# Editing a minibinder against a Pseudoalteromonas death domain-containing protein

The target was a death domain-containing protein from Pseudoalteromonas.

Target sequence: MVKAWIKVGVRLAALLILSTQLGCSLHLVSEYDRASQNQMLSLMKKIDGFYLHMSNVTPTKRKFSHYTSGYTNIEVEINALLQRQKVRELNELTVKQVEILLELWQQGKLAHKTKDSISDFIIKRRRSEYQRVMLAMIRGEESKA

Starting binder: MSEEEIEKIRKKAEAYFAVLDKAKEKIIKVRKSTGKLDKPTKFIIKLLIIIIQIADIPILKIMLKLNDDDD

A model of the two together, with the target as the first chain:
């Protein structure tokens, strides 16, 4: 009897400790920022437009040298988004998301540079993946509103 | 890993993203459909936002890893 009550008390204490850890984690939720959300929307369109423009020619015409400005301009936009997220208080999770987005962009740039072409299949996959990543960030921001 | 196994994992990651996006949409609908939210509801929404953001990160890392292996 007493041992059973002690076990219940330990489980309730563990739930309370877990709840306080989640409560401390609430300091990692930034306030809604409409400017950030608009910047994410603009970036999503620029990324998709970049690959859509690329898809309008055949793979033999997709030499990396034709796209260096596009890759650089979008990388600048991702870095600008990253810097805005870094100055927002309690925003480390969103900063991490944009850091991974930057790595995805740099990886895709390097792959295109290395092969000096890109297939229709890879373009379609990248468009789908970037739309998914950007919508995750946009809706994540909207859910804070 | 075989290309077939990589693609299976990629489809699972995309499915998990879709589930998390639907959860975000439900939060957005709740916030839009009500003019005032009580304190317990606001607290639950903040917990869900944290959980969803935490869950997004490993899915992004899997995508980065799979694309490195594929590209």
């Amino acid at each position: 009897m007493v041992k059973a009550w002690i076990k219940v008390g330990v489980r309730l204490a563990a739930l309370l400790i877990l709840s306080t850890q989640l409560g401390c984690s609430l300091h990692l939720v930034s306030e809604y920022d409409r400017a950030s959300q608009n910047q994410m929307l603009s970036l999503m369109k620029k990324i998709d437009g970049f690959y859509l423009h690329m898809s309008n020619v055949t793979p033999t015409k997709r030499k990396f040298s034709h796209y260096t400005s596009g890759y650089t301009n979008i990388e600048v936009e991702i870095n600008a988004l990253l810097q805005r997220q870094k100055v927002r208080e309690l925003n480390e999770l969103t900063v991490k998301q944009v850091e991974i987005l930057l790595e995805l962009w740099q990886q895709g740039k390097l792959a295109h540079k290395t092969k000096d072409s890109i297939s229709d299949f890879i373009i379609k996959r990248r468009r789908s993946e970037y739309q998914r990543v950007m919508l995750a960030m946009i809706r994540g921001e909207e859910s804070k509103a | 890993m075989s290309e077939e196994e990589i693609e299976k994992i990629r489809k699972k990651a995309e499915a998990y993203f879709a589930v998390l996006d639907k959860a975000k949409e439900k939060i957005i609908k709740v916030r839009k459909s009500t003019g005032k939210l009580d304190k317990p509801t606001k607290f639950i929404i903040k917990l869900l936002i944290i959980i969803i953001q935490i869950a997004d990160i490993p899915i992004l890392k899997i995508m980065l890893k799979l694309n490195d292996d594929d590209d």

Nothing was measured: every structure and outcome below is a computed prediction.

## 1. E14D and M63L

The mutant carrying E14D and M63L was predicted to bind more strongly than the starting design. In the binder's first helix, Glu14 had only grazed target Arg132, whereas the shorter Asp14 packed against it and formed a salt bridge. In the second helix, Leu63 largely gave up methionine's packing on target Leu104, Glu129 and Val133. The new salt bridge may have helped, though neither edit was tested alone. This mutant became the reference, the design to build on and compare against.

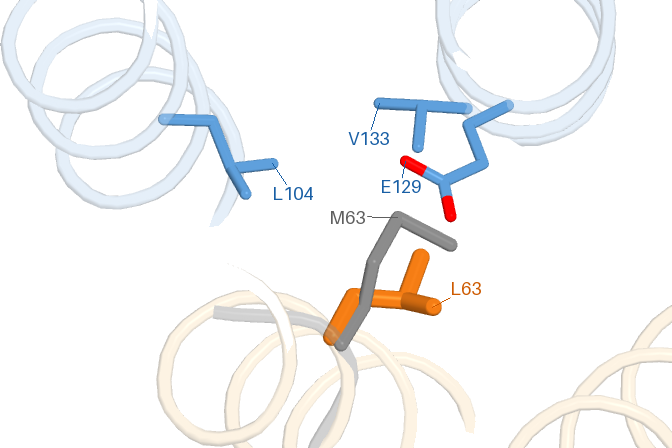
M63L beside target Leu104, Glu129 and Val133, with the old side chain gray, the new one orange and target residues blue. These views use one predicted model apiece and draw its polar contacts as dashes; the discussion ignores those that don't recur across predictions.

## 2. K32H and L64Y

With K32H and L64Y engineered in, the binder was modelled as a much looser partner. His32, in the first helix, lost lysine's salt bridge to target Glu142. Tyr64, in the second, kept leucine's contacts with target Glu103, Leu104 and Gln107 but no longer packed on Ile100. Either loss could have mattered, and both edits were dropped.

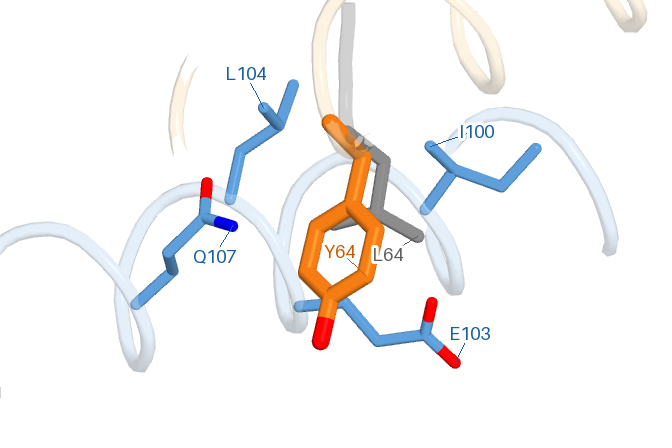
L64Y with target Ile100, Glu103, Leu104 and Gln107.

## 3. L64N and D70L

With L64N and D70L, the binder likely ranked far below the reference, and its position on the target was uncertain. The edits put a small polar residue where Leu64 had covered target Ile100 and Leu104, and removed the tail charge that had paired with target Arg125. Losing the hydrophobic cover was a plausible cause, though not an isolated one.

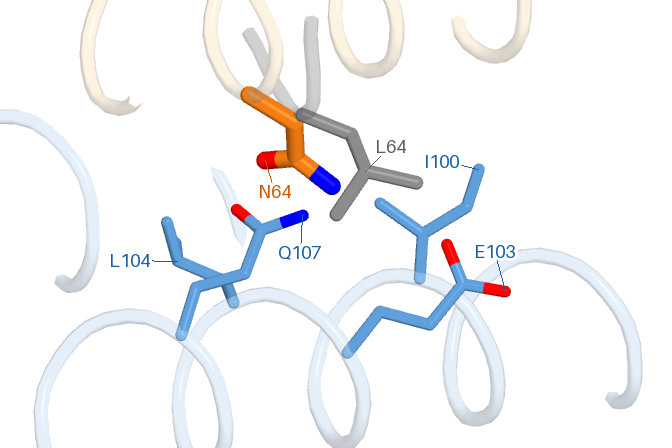
L64N with target Ile100, Glu103, Leu104 and Gln107.

## 4. I54Y

For the I54Y mutant, predicted binding was on par with the reference. Tyrosine packed on target Leu93 from the second helix just as isoleucine had, suggesting room for a ring but little reward for it. Ile54 stayed.

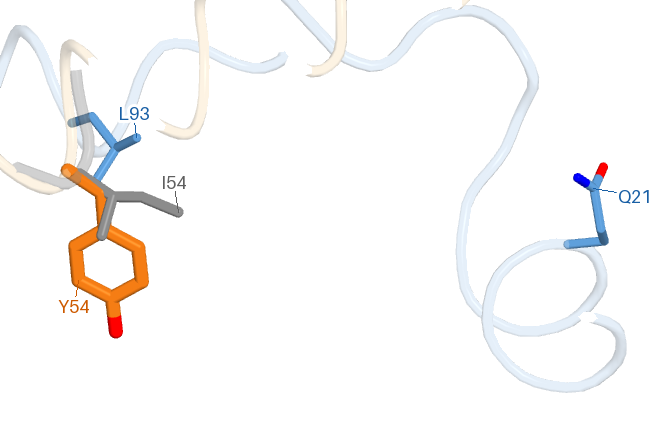
I54Y with target Gln21 and Leu93.

## 5. I57N

I57N made the binder a far looser partner in the prediction, with no reliable bound arrangement. Ile57, in the second helix, had lain against target Lys96 and Gln97. Although these residues have polar tips, their carbon stems offer a nonpolar surface, which asparagine was probably ill suited to cover. The edit was discarded.

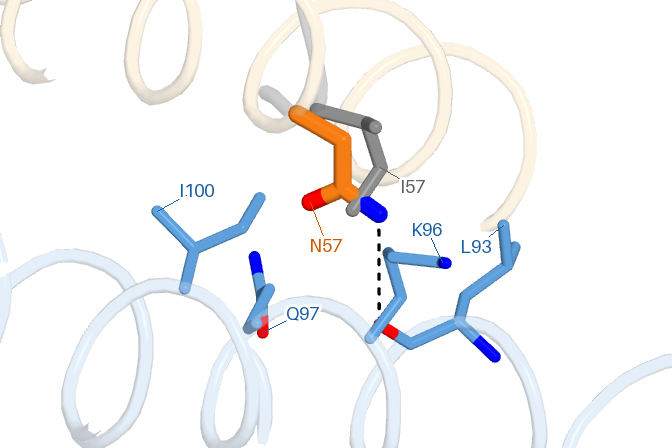
I57N with target Leu93, Lys96, Gln97 and Ile100.

## 6. F17I and D56N

With F17I and D56N, the binder was expected to rank well below the reference. Ile17, in the first helix, kept phenylalanine's contact with target Arg132 and added Leu135. Asn56, in the second, lost aspartate's hydrogen bond to target Gln97. Binder Lys24 and Arg31 also lost contacts toward the target's C-terminus, hinting that the first helix had shifted. Neither edit was kept.

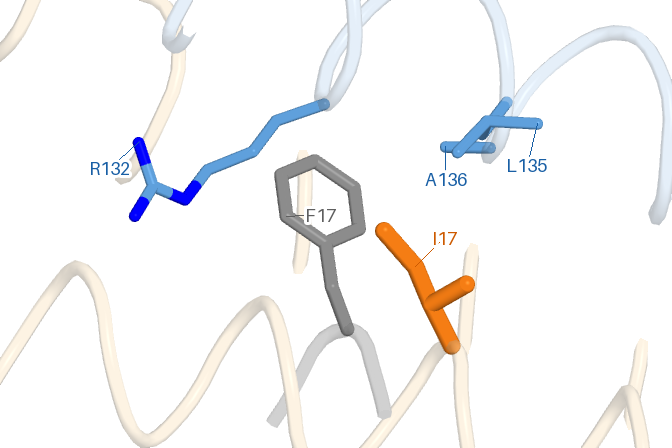
F17I with target Arg132, Leu135 and Ala136, the old binder laid onto the new pose.

## 7. F17V

The F17V mutant had much weaker predicted binding than the reference and could not be placed with confidence. Valine may have been too short to replace the packing of Phe17 on target Arg132. Like isoleucine, it also branches at the β-carbon, which tends to suit helices poorly. The reference stood.

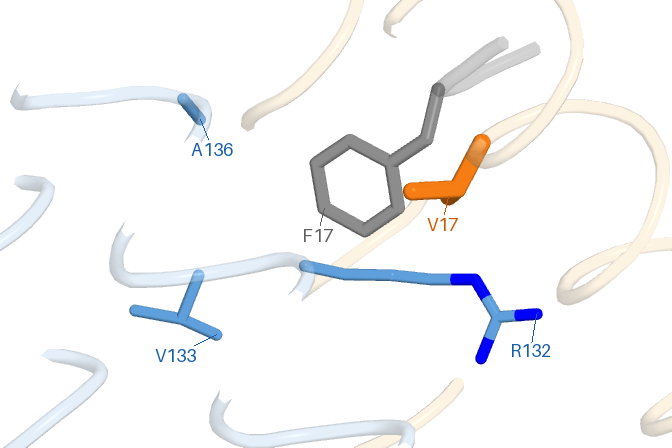
F17V with target Arg132, Val133 and Ala136.

## 8. D56Y and D70H

Introducing D56Y and D70H gave a much looser modelled partner. Tyr56 traded the hydrogen bond to target Gln97 for packing on Ala136, while His70 lost the salt bridge to target Arg125 and merely brushed Lys115. Both replacements of Asp56 had now lost the Gln97 bond, which suggested that it mattered, although each came with a second edit. The pair was set aside.

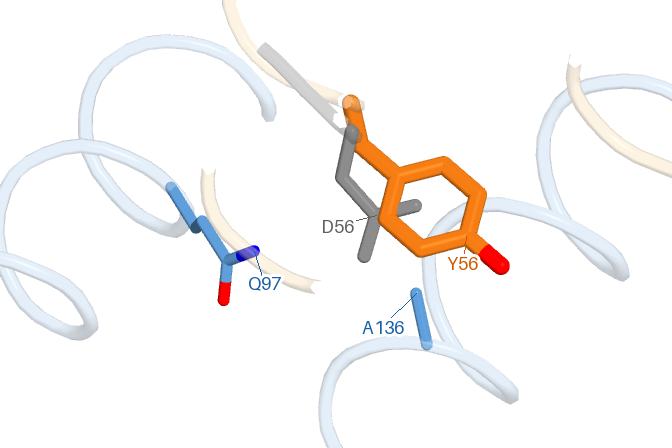
D56Y with target Gln97 and Ala136.

## 9. F17E and I57R

With F17E and I57R, the binder likely fell far below the reference, and no dependable complex emerged. Two hydrophobic packing residues had become charged. Arg57 would have brought a positive charge near target Lys96, and any attraction between Glu17 and target Arg132 did not rescue the pair. Both edits were dropped.

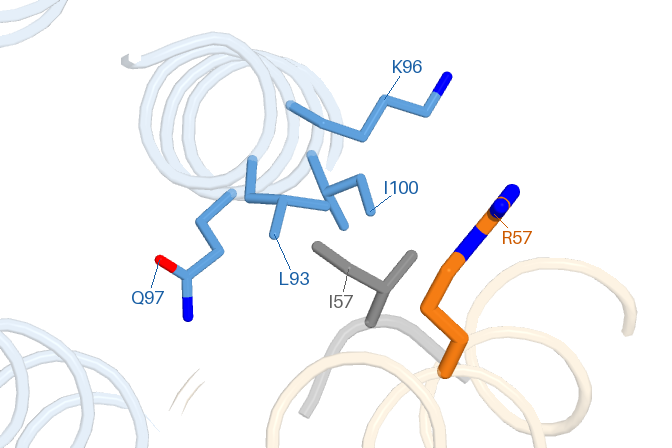
I57R with target Leu93, Lys96, Gln97 and Ile100, the mutant laid onto the earlier design's pose.

## 10. I50K

The I50K mutant was predicted to bind more strongly than the reference. Ile50, in the second helix, had packed on the target loop at Leu28 and Val29. Lysine's longer chain touched both Leu28 and the target's helical Leu93. Binder Phe43 and Lys46 also gained contact with Leu28, and binder Ile49 with Val29, so a better seating of the loop may explain the gain. This mutant became the reference.

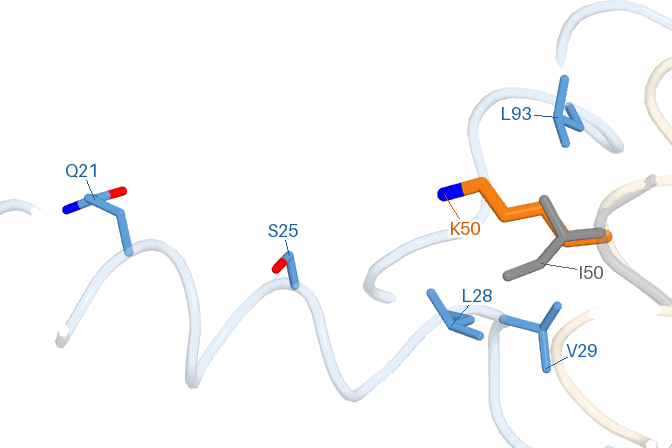
I50K with target Gln21, Ser25, Leu28, Val29 and Leu93.

## 11. D21T and D70E

With D21T and D70E added, the target had a tighter predicted partner. Thr21, in the first helix, still packed on target Arg139 but gave up the salt bridge. The longer Glu70 kept its bridge to target Arg125 and reached Ile122. Binder Phe17 gained contact with target Val133, and binder Ile28 with Arg139. Extra packing may have outweighed the lost ion pair, and both edits were carried forward.

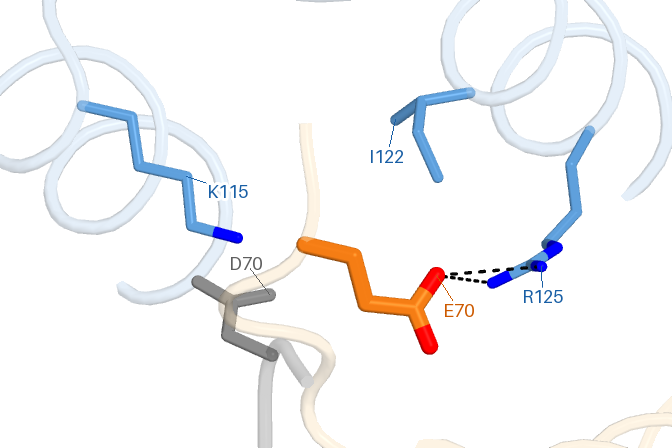
D70E with target Lys115, Ile122 and Arg125, the old binder laid onto the new pose.

## 12. F17L and K46E

With F17L and K46E, the binder likely ranked above the reference. Leu17 preserved the packing on target Arg132, Val133 and Ala136, so an aromatic ring appeared unnecessary. Unlike valine and isoleucine, leucine branches farther out and favors helices. In the second helix, Glu46 kept lysine's packing on target Leu28 and Val29 and added a hydrogen bond to the Leu28 backbone, as did binder Lys50. The credit could not be divided, and both edits entered the reference.

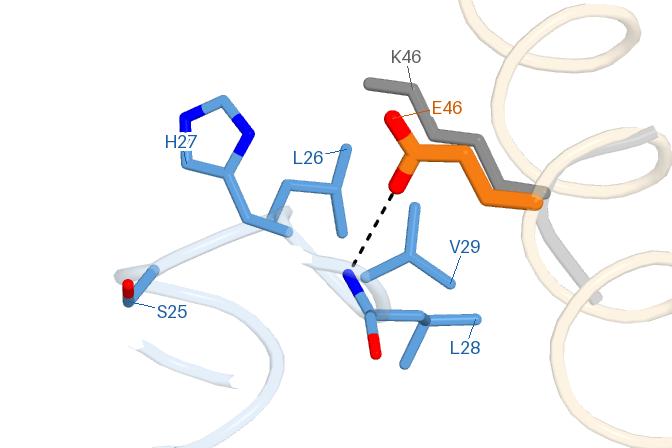
K46E with the target loop from Ser25 to Val29.

## 13. E7D

The E7D mutant's computed binding matched that of the reference. Shortening this side chain early in the first helix broke its salt bridge to target Arg125, which implied that this peripheral pairing contributed little. Glu7 was retained.

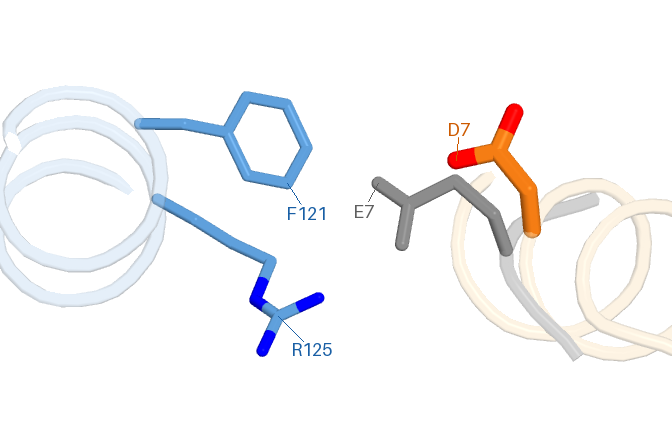
E7D with target Phe121 and Arg125.

## 14. L60F

L60F left the binder an essentially unchanged partner in the prediction. From the second helix, Phe60 kept leucine's contacts with target Gln97, Ile100 and Val133 and extended to Ala136 and Met137. The contacts did not explain why the extra packing brought no gain. Leu60 stayed.

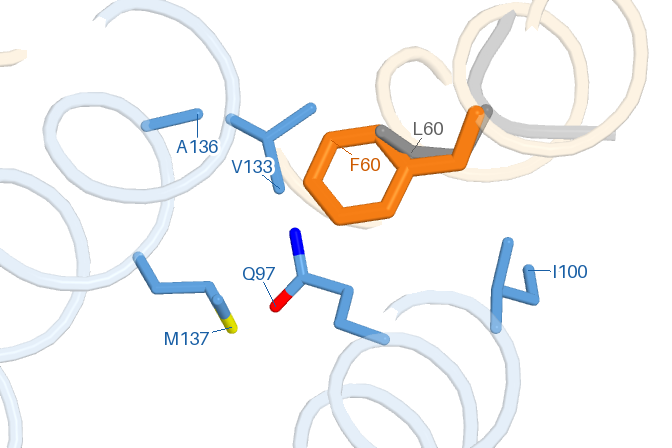
L60F with target Gln97, Ile100, Val133, Ala136 and Met137.

## 15. E70W

With E70W, the binder likely ranked alongside the reference, and the edit was not adopted. Glu70 had by then been bridging to both target Arg125 and Arg126, while tryptophan found no lasting contact. The tail's ion pairs thus seemed dispensable, pointing to the edits at 64 and 56 as the likelier causes of the setbacks in mutants 3 and 8.

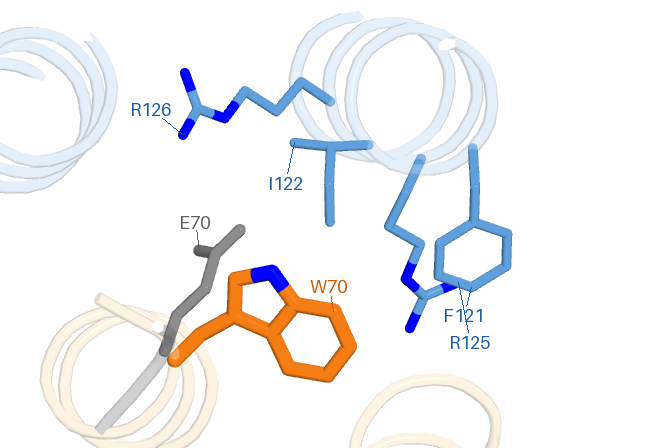
E70W with target Phe121, Ile122, Arg125 and Arg126.

## 16. L47F

Predicted binding of the L47F mutant was level with the reference. Phe47, in the second helix, packed on target Leu28 as leucine had, while binder Phe43 lost contact with target Leu26. The larger side chain offered no evident advantage and was not kept.

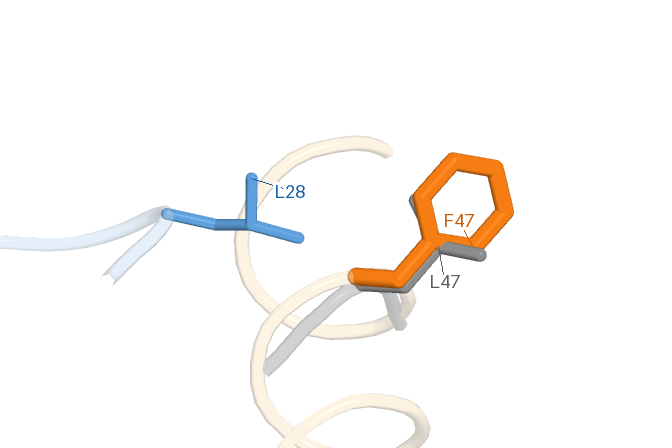
L47F with target Leu28.

## What the predictions favored

The best design was mutant 12, which carried E14D, F17L, D21T, K46E, I50K, M63L and D70E. It was predicted to bind far better than the starting design, with a confidently modelled interface.

Final binder: MSEEEIEKIRKKADAYLAVLTKAKEKIIKVRKSTGKLDKPTKFIIELLIKIIQIADIPILKILLKLNDDED

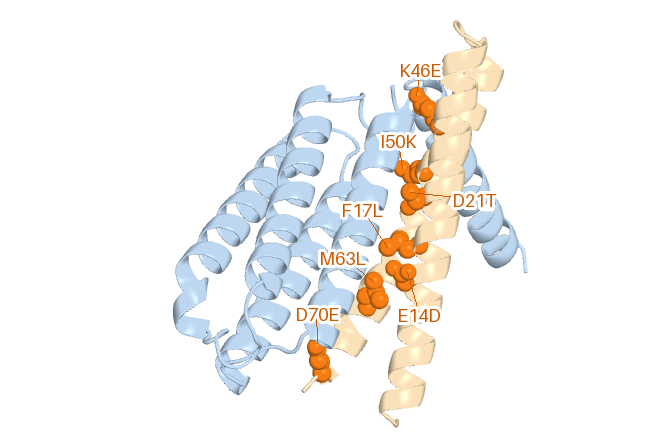
The final complex, with the target pale blue, the binder pale orange and side chains that differ from the start as orange spheres.

The predictions favored a nonpolar core supported by well-placed polar groups. Binder position 17 suited leucine or phenylalanine against target Arg132, Val133 and Ala136. Along the second helix, Ile57, a large hydrophobic residue at 60 and Leu64 covered the target surface from Lys96 to Gln107, with Asp56 hydrogen bonding to Gln97. Glu46 and Lys50 held the target's Leu28 loop through both packing and backbone hydrogen bonds. Acidic residues at binder positions 14 and 25 met target Arg132 and Arg139, and binder Lys32 met target Glu142, though none of these pairings was tested alone.

The clearest edits to avoid were valine at 17 and asparagine at 57, each sharply unfavorable by itself. Replacing Asp56 or Leu64 also looked risky, on the weaker evidence of paired edits. Larger rings at 47, 54 and 60 were tolerated without predicted benefit, and the salt bridges from positions 7 and 70 could each be lost at little apparent cost.